Biochemist: What is the starting design, and how does it sit on its target, a CoA-binding protein from Thermoplasmata?

The target sequence is: MRIMLIKNEDKILKIAKNAKNVAVVGISENKERASYQISQQIKDRYNLFMVNPRYYGKEILGKKVYASLKDIEEKIDIVNVFRNPKFIEEILREAVEINAKVVWLQPGSENMELIEKYKDKIDIIYNSCLGVVSKMIK

The starting 83-residue minibinder is: QYYFVPNHKRYLRQLAALLELAEKGELSLDDSELALFLVREAIAFFEKRVKGAEKEIKELKDFEKRLIKIVKILEKRDRRRRQ

The two are predicted to dock like this:
């Protein structure tokens, strides 16, 4: 079994369809950012957990912002990542620690070296947008 | 430090599929606006990677033109409903 890199489009659709709890790592209050726009469009399908230490204590899209994935008590199905590729390793470590089901690296957040390093530790989706995929779910 | 990124072929197919839904009339105004936003963001991303991205940029600019037409039609319908 190819166990940690999810390349199959049907499997990606199934993951997006079955998920309930989605952590949005790198959420911004800036409406011109993909993190905000995508979260606004998927908030009615998923329970969103906003994560960004920069905005800890604020509310974005009516949800409090957590400092870390580790502060979320609920089980996370998708860790949806909007971060510069240089800074995703800590997020990958935290996702493994909390036993999140999958890390979804949004386009522009991918780091192939880190993907190779963590592919044995947690399921990873890349080269895909949850905002787009969620609109294709029947 | 340098890092390798994927070629984004799957993401481009996803954007194309979303555009097809919009052309069939199966997306709301809000979802069509998201599609247009994401296409524009992808254009900007690929333009920063000039060499090796000319095909992707050309394809995405076609998507942008098609989505602009759809959004304009939906905006007119939305204004009429409010009147």
């Amino acid at each position: 079994m190819r166990i940690m890199l999810i390349k199959n489009e049907d499997k990606i659709l199934k993951i997006a369809k079955n998920a309930k709890n989605v952590a949005v790592v790198g959420i911004s209050e800036n409406k011109e950012r993909a993190s905000y726009q995508i979260s606004q469009q998927i908030k009615d399908r998923y329970n969103l957990f906003m994560v960004n230490p920069r905005y800890y204590g604020k509310e974005i899209l009516g949800k409090k912002v957590y400092a870390s994935l580790k502060d979320i008590e609920e089980k996370i199905d998708i860790v949806n990542v909007f971060r510069n590729p240089k800074f995703i390793e800590e997020i990958l470590r935290e996702a493994v620690e909390i036993n999140a089901k999958v890390v979804w690296l949004q386009p522009g957040s991918e780091n192939m070296e880190l993907i190779e390093k963590y592919k044995d530790k947690i399921d990873i989706i890349y080269n895909s947008c949850l905002g787009v995929v969620s609109k294709m779910i029947k | 430090q340098y890092y390798f990124v994927p070629n984004h072929k799957r993401y481009l197919r996803q954007l194309a599929a979303l555009l097809e839904l919009a052309e069939k009339g199966e997306l709301s105004l809000d979802d069509s606006e998201l599609a247009l936003f994401l296409v524009r963001e992808a254009i900007a991303f690929f333009e920063k990677r000039v060499k090796g991205a000319e095909k992707e940029i050309k394809e995405l600019k076609d998507f942008e033109k098609r989505l602009i037409k759809i959004v304009k039609i939906l905006e007119k319908r939305d204004r009429r409903r409010r009147q």

Structural biologist: All structures and effects on binding here are computational predictions, not measurements. The binder's opening loop lies along target E110 to M112. On its first helix, R10, Y11 and Q14 hydrogen-bond to the target loop from Y126 to C129, and R13 forms a salt bridge with target E9. On its second helix, L34, F37 and L38 cover the target helix bearing A34, Q37, I38 and Q41, while binder D31 pairs with target K135.

Biochemist: What does the mutation L34F do?

Structural biologist: It is strongly favored by the calculation and becomes the incumbent, the design that later candidates build on. Phenylalanine keeps leucine's contacts with target I38 and Q41, gives up Q37, and reaches G131 and K135. The larger ring probably bridges the two target helices better.

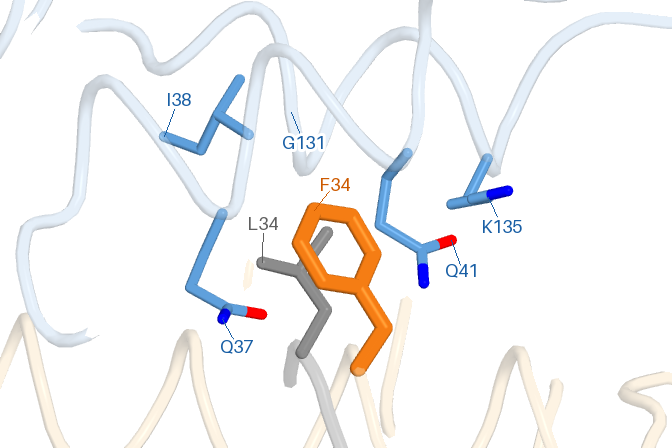
Binder L34F, with the old side chain gray, the new one orange, and target Q37, I38, Q41, G131 and K135 blue. These views use one predicted model apiece and draw its polar contacts as dashes; the text follows the consensus of the predictions, so the two can differ.

Biochemist: What about R10H, Q14S and F34R together?

Structural biologist: Predicted binding is greatly reduced, and the binder has no reliable placement. In the incumbent, R10 hydrogen-bonds to target Y126 and S128, and binder Q14 also bonds to that serine. Shorter side chains may not reach, and F34R puts a charge beside target I38, but the effects cannot be separated.

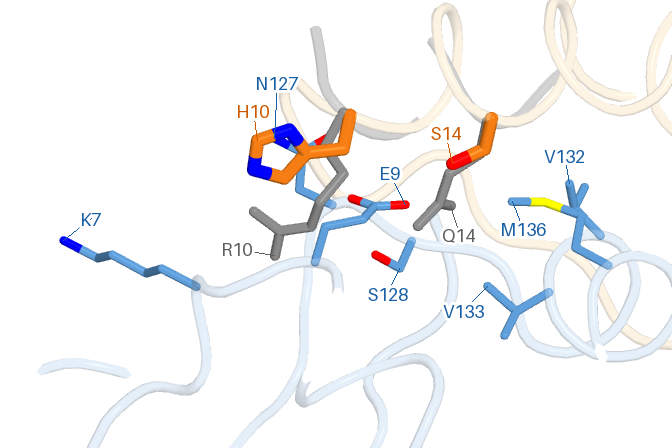
R10H and Q14S laid onto the earlier pose, near target K7, E9, N127 and S128.

Biochemist: And L15Y, L18Y and F37M?

Structural biologist: This candidate is strongly disfavored by the calculation, and its pose is uncertain. Binder L15 and L18 had both rested against target V132, where tyrosines may be too bulky. F37M also removes the ring covering target A34 and Q37.

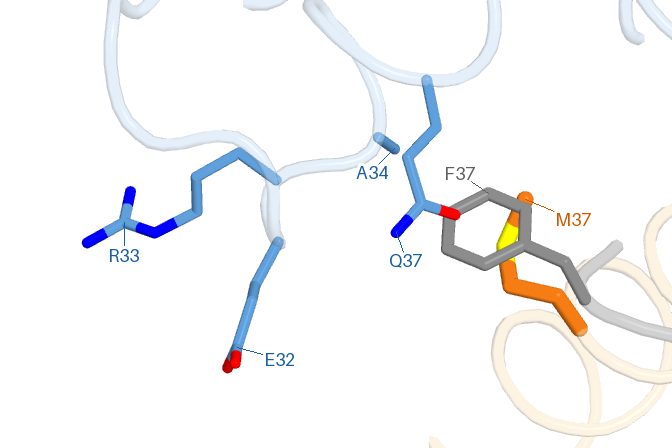
F37M beside target E32, R33, A34 and Q37.

Biochemist: How do R10L, L38I and F45S fare?

Structural biologist: They are predicted to be very damaging. L10 still touches target E9 but loses arginine's hydrogen bonds, and binder S45 no longer covers target P107 and G108. Isoleucine at binder position 38 keeps leucine's partners and adds target C129, so the other mutations seem likelier causes.

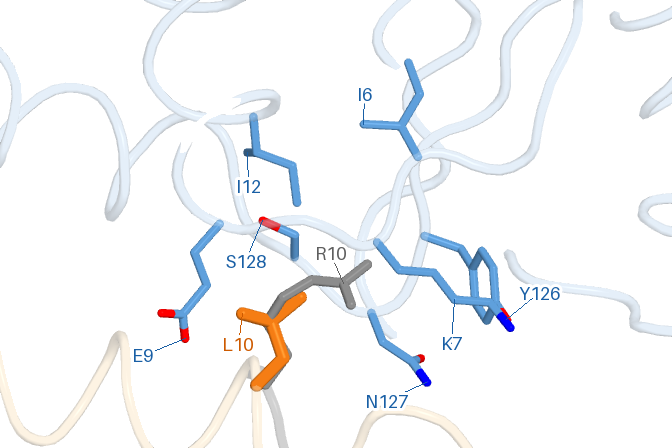
R10L among target K7, E9, I12, Y126, N127 and S128.

Biochemist: What happens with H8F, Q14N and L18E?

Structural biologist: Predicted binding falls sharply, leaving no trustworthy pose. Binder H8 had only grazed the target. Asparagine may be too short to preserve Q14's bond to target S128, and glutamate brings a charge to where leucine met the nonpolar target V132.

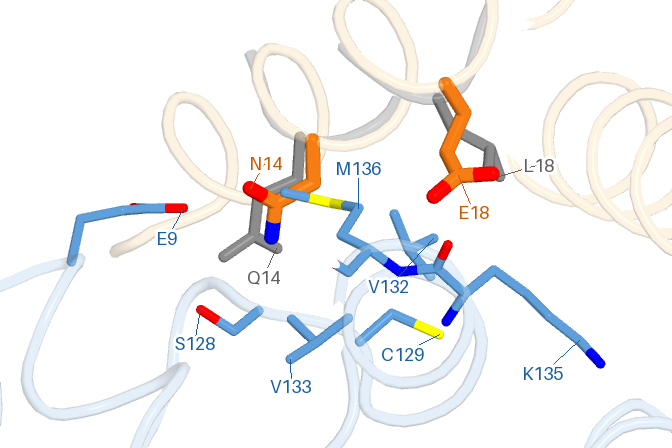
Q14N and L18E laid onto the earlier pose, near target S128, C129, V132 and K135.

Biochemist: And Q14V with F34Y?

Structural biologist: The calculation strongly disfavors the pair and cannot place the binder with confidence. Valine cannot make glutamine's side-chain hydrogen bond to target S128, while tyrosine adds a hydroxyl near target G131. This candidate alone cannot tell us which matters.

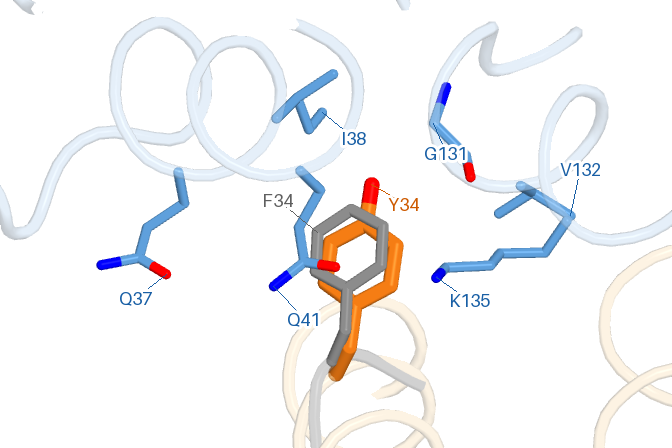
F34Y near target I38, Q41, G131 and K135.

Biochemist: What about F4M, in the opening loop?

Structural biologist: It is predicted to be tolerated, with no gain, so the incumbent stays. Either side chain only brushes target M112, which suggests little depends on it.

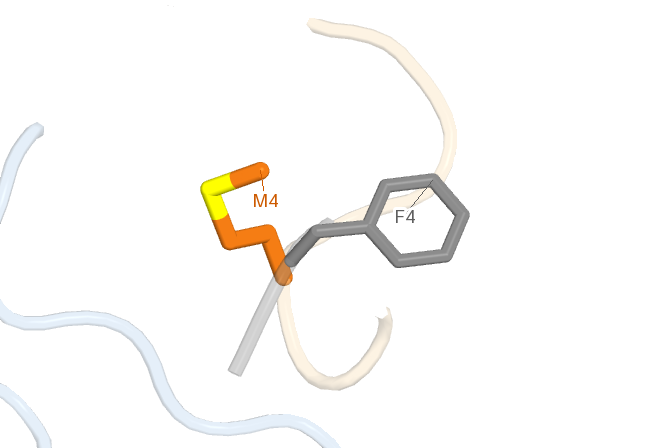
F4M, with no target residue close enough to be drawn.

Biochemist: And L38H, in the second helix?

Structural biologist: This single mutation is predicted to be severely damaging, and no dependable pose emerges. Leucine had nestled against target I38 and V132. A polar ring probably suits that hydrophobic patch poorly.

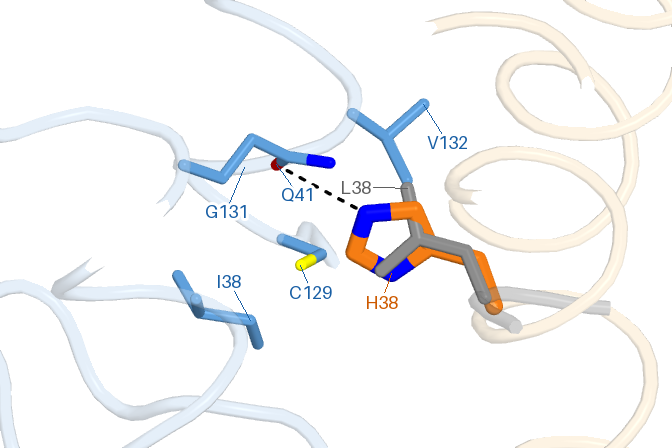
L38H among target I38, Q41, C129, G131 and V132.

Biochemist: What comes of P6M, F34Y and E41Y?

Structural biologist: Predicted binding is greatly improved, making this the incumbent. Binder M6 extends proline's contact with target M112 to E110 and Y126. Binder Y34 keeps the ring's contacts and hydrogen-bonds to the backbone of target G131. Binder Y41 stays against target A34 and adds a hydrogen bond to the backbone of target P107. Any of these could contribute. Since tyrosine fits at position 34 here, Q14V looks the likelier problem in the earlier pair.

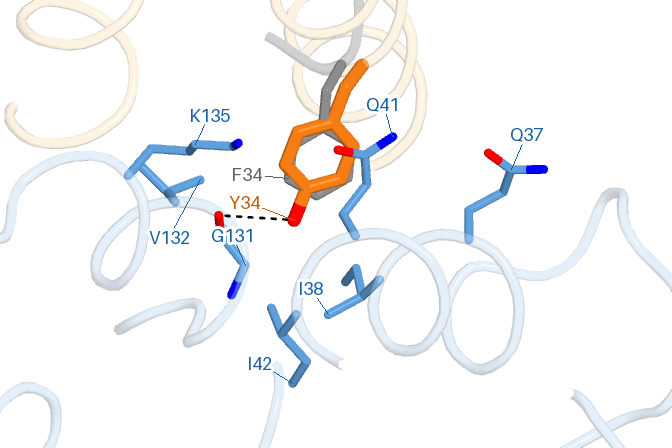
F34Y with target Q37, I38, Q41, I42, G131 and K135.

Biochemist: How about Q1D, Y11R and L18M?

Structural biologist: They are heavily disfavored by the calculation. Binder position 1 makes no lasting contact either way, and M18 adds target K135 and M136. Binder R11, however, loses tyrosine's contact with target C129 and its backbone pairing with target N127, while binder Q14 loses its bonds to target S128 and C129. A weakened hold on that loop plausibly explains the result.

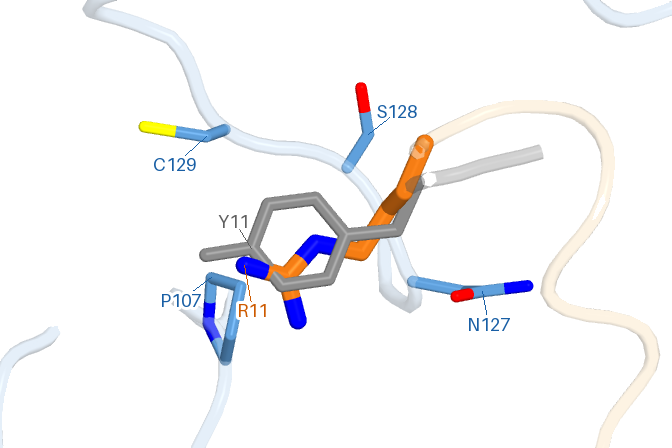
Y11R beside target P107, N127, S128 and C129.

Biochemist: What do M6K and Y34F do?

Structural biologist: They are predicted to be advantageous, and this candidate becomes the incumbent, retaining Y41. Binder K6 has no stable target contact, and F34 gives up the bond to target G131. Meanwhile binder Y3 gains a backbone hydrogen bond with target M112, and binder V5 settles against target E110 and Y126. That loop rearrangement may outweigh the losses, though neither mutation is isolated.

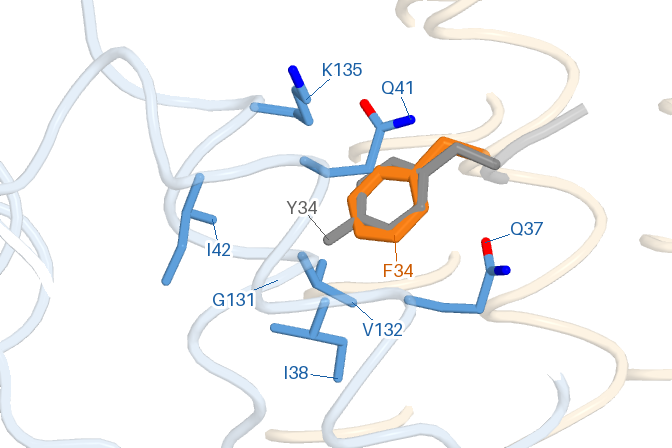
Y34F near target I38, Q41, G131 and K135.

Biochemist: And N7D, R13E and L38N?

Structural biologist: Predicted binding is reduced. Binder D7 keeps the backbone bond to target N127, but R13E removes the salt bridge with target E9 and puts like charges near each other. Binder N38 retains target V132 while losing target I38. Either loss could matter.

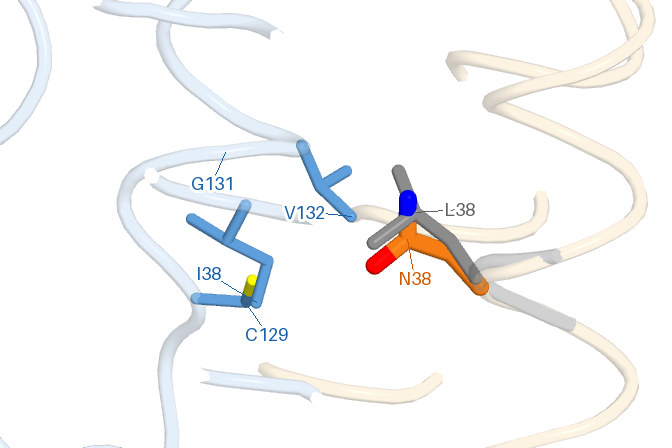
L38N among target I38, C129, G131 and V132.

Biochemist: What does Q14E do alone?

Structural biologist: Predicted binding is essentially unchanged, so Q14 stays. Glutamate keeps the hydrogen bond to target S128, adds one to the backbone of C129, and touches V132 and V133. The extra contacts bring no evident benefit, but the tolerance suggests that glutamine's length and ability to accept a hydrogen bond are what count.

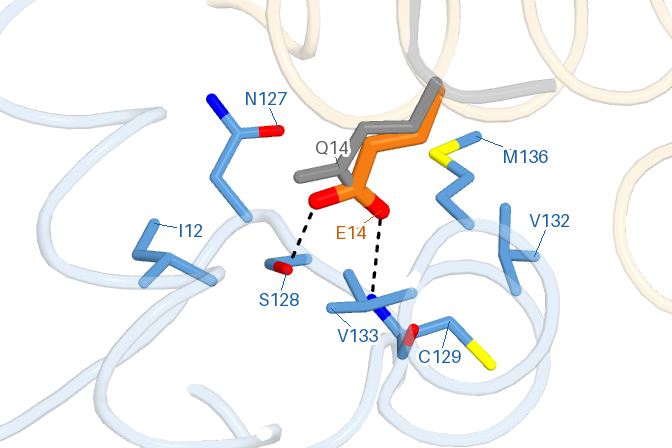
Q14E near target S128, C129, V132 and V133.

Biochemist: What about N7G with H8Q?

Structural biologist: The pair is predicted to be tolerated, without displacing the incumbent. Binder position 7 bonds to target N127 through its backbone, which glycine can also do. Binder Q8, like histidine, only skims that residue.

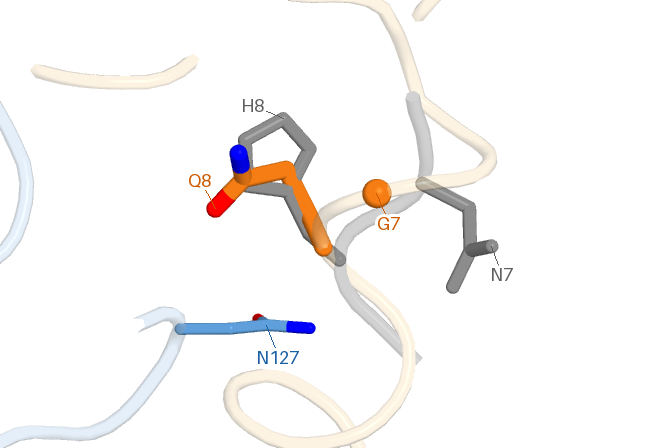
N7G and H8Q beside target N127.

Biochemist: And L18D?

Structural biologist: It is predicted to be highly damaging. Aspartate trades leucine's contact with target V132 for a salt bridge with target K135. The binder shifts, and its Y3 loses the backbone bond to target M112. The new charge pair apparently cannot replace the hydrophobic packing.

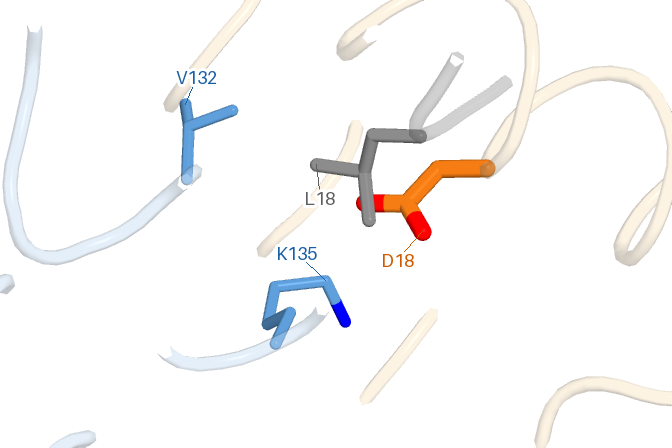
L18D with target V132 and K135.

Biochemist: How do V5Y and N7M compare with the incumbent?

Structural biologist: They are disfavored by the calculation. Binder Y5 loses valine's contacts with target E110, Y126 and N127. Binder M7 picks up target M112 and Y126, but binder Y3 and Y11 lose backbone hydrogen bonds. The larger side chains may disturb how the loop lies.

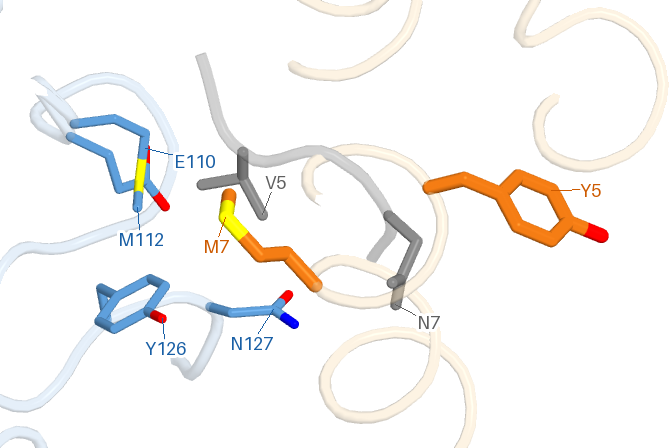
V5Y and N7M near target E110, M112, Y126 and N127.

Biochemist: What about H8Q by itself?

Structural biologist: Predicted binding is about the same, and the incumbent stays. Glutamine now hydrogen-bonds to target N127, where histidine made scant contact. Binder Y3 loses its backbone bond and V5 loses some packing, perhaps offsetting that gain.

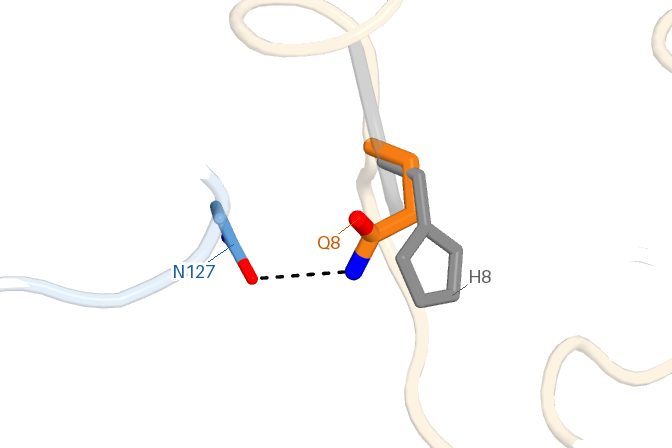
H8Q beside target N127.

Biochemist: Which design comes out best overall?

Structural biologist: The incumbent carrying P6K, L34F and E41Y, whose predicted binding is far better than the start's, with a confidently modelled interface.

Its sequence is: QYYFVKNHKRYLRQLAALLELAEKGELSLDDSEFALFLVRYAIAFFEKRVKGAEKEIKELKDFEKRLIKIVKILEKRDRRRRQ

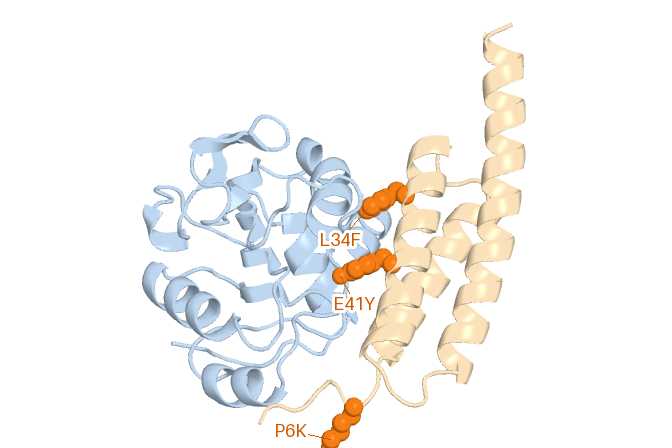
The whole final complex, with the target pale blue, the binder pale orange, and the side chains changed by P6K, L34F and E41Y as orange spheres.

Biochemist: So what does this target want from a binder?

Structural biologist: The predictions favor a hydrophobic face over target I38, G131 and V132, made of an aromatic ring at binder position 34 and leucines at 15, 18 and 38. Beside it, the best design lays F37, Y41 and F45 across target A34, Q37, P107 and G108, although their separate contributions are unresolved.

They also favor hydrogen bonds to the target loop from Y126 to C129, supplied by binder R10, the backbone of Y11, and glutamine or glutamate at 14. Salt bridges from binder R13 to target E9 and from binder D31 to target K135 flank the site. In the binder's opening loop, backbone fit seems to matter most, with V5 against the target and some freedom at positions 4, 7 and 8.

The clearest things to avoid are a negative charge at binder position 18 and a polar side chain at 38. Shortening residues 10 or 14 also looks risky, though that evidence comes from combined mutations. An added hydrogen bond or salt bridge does not by itself improve predicted binding, especially when it costs existing packing.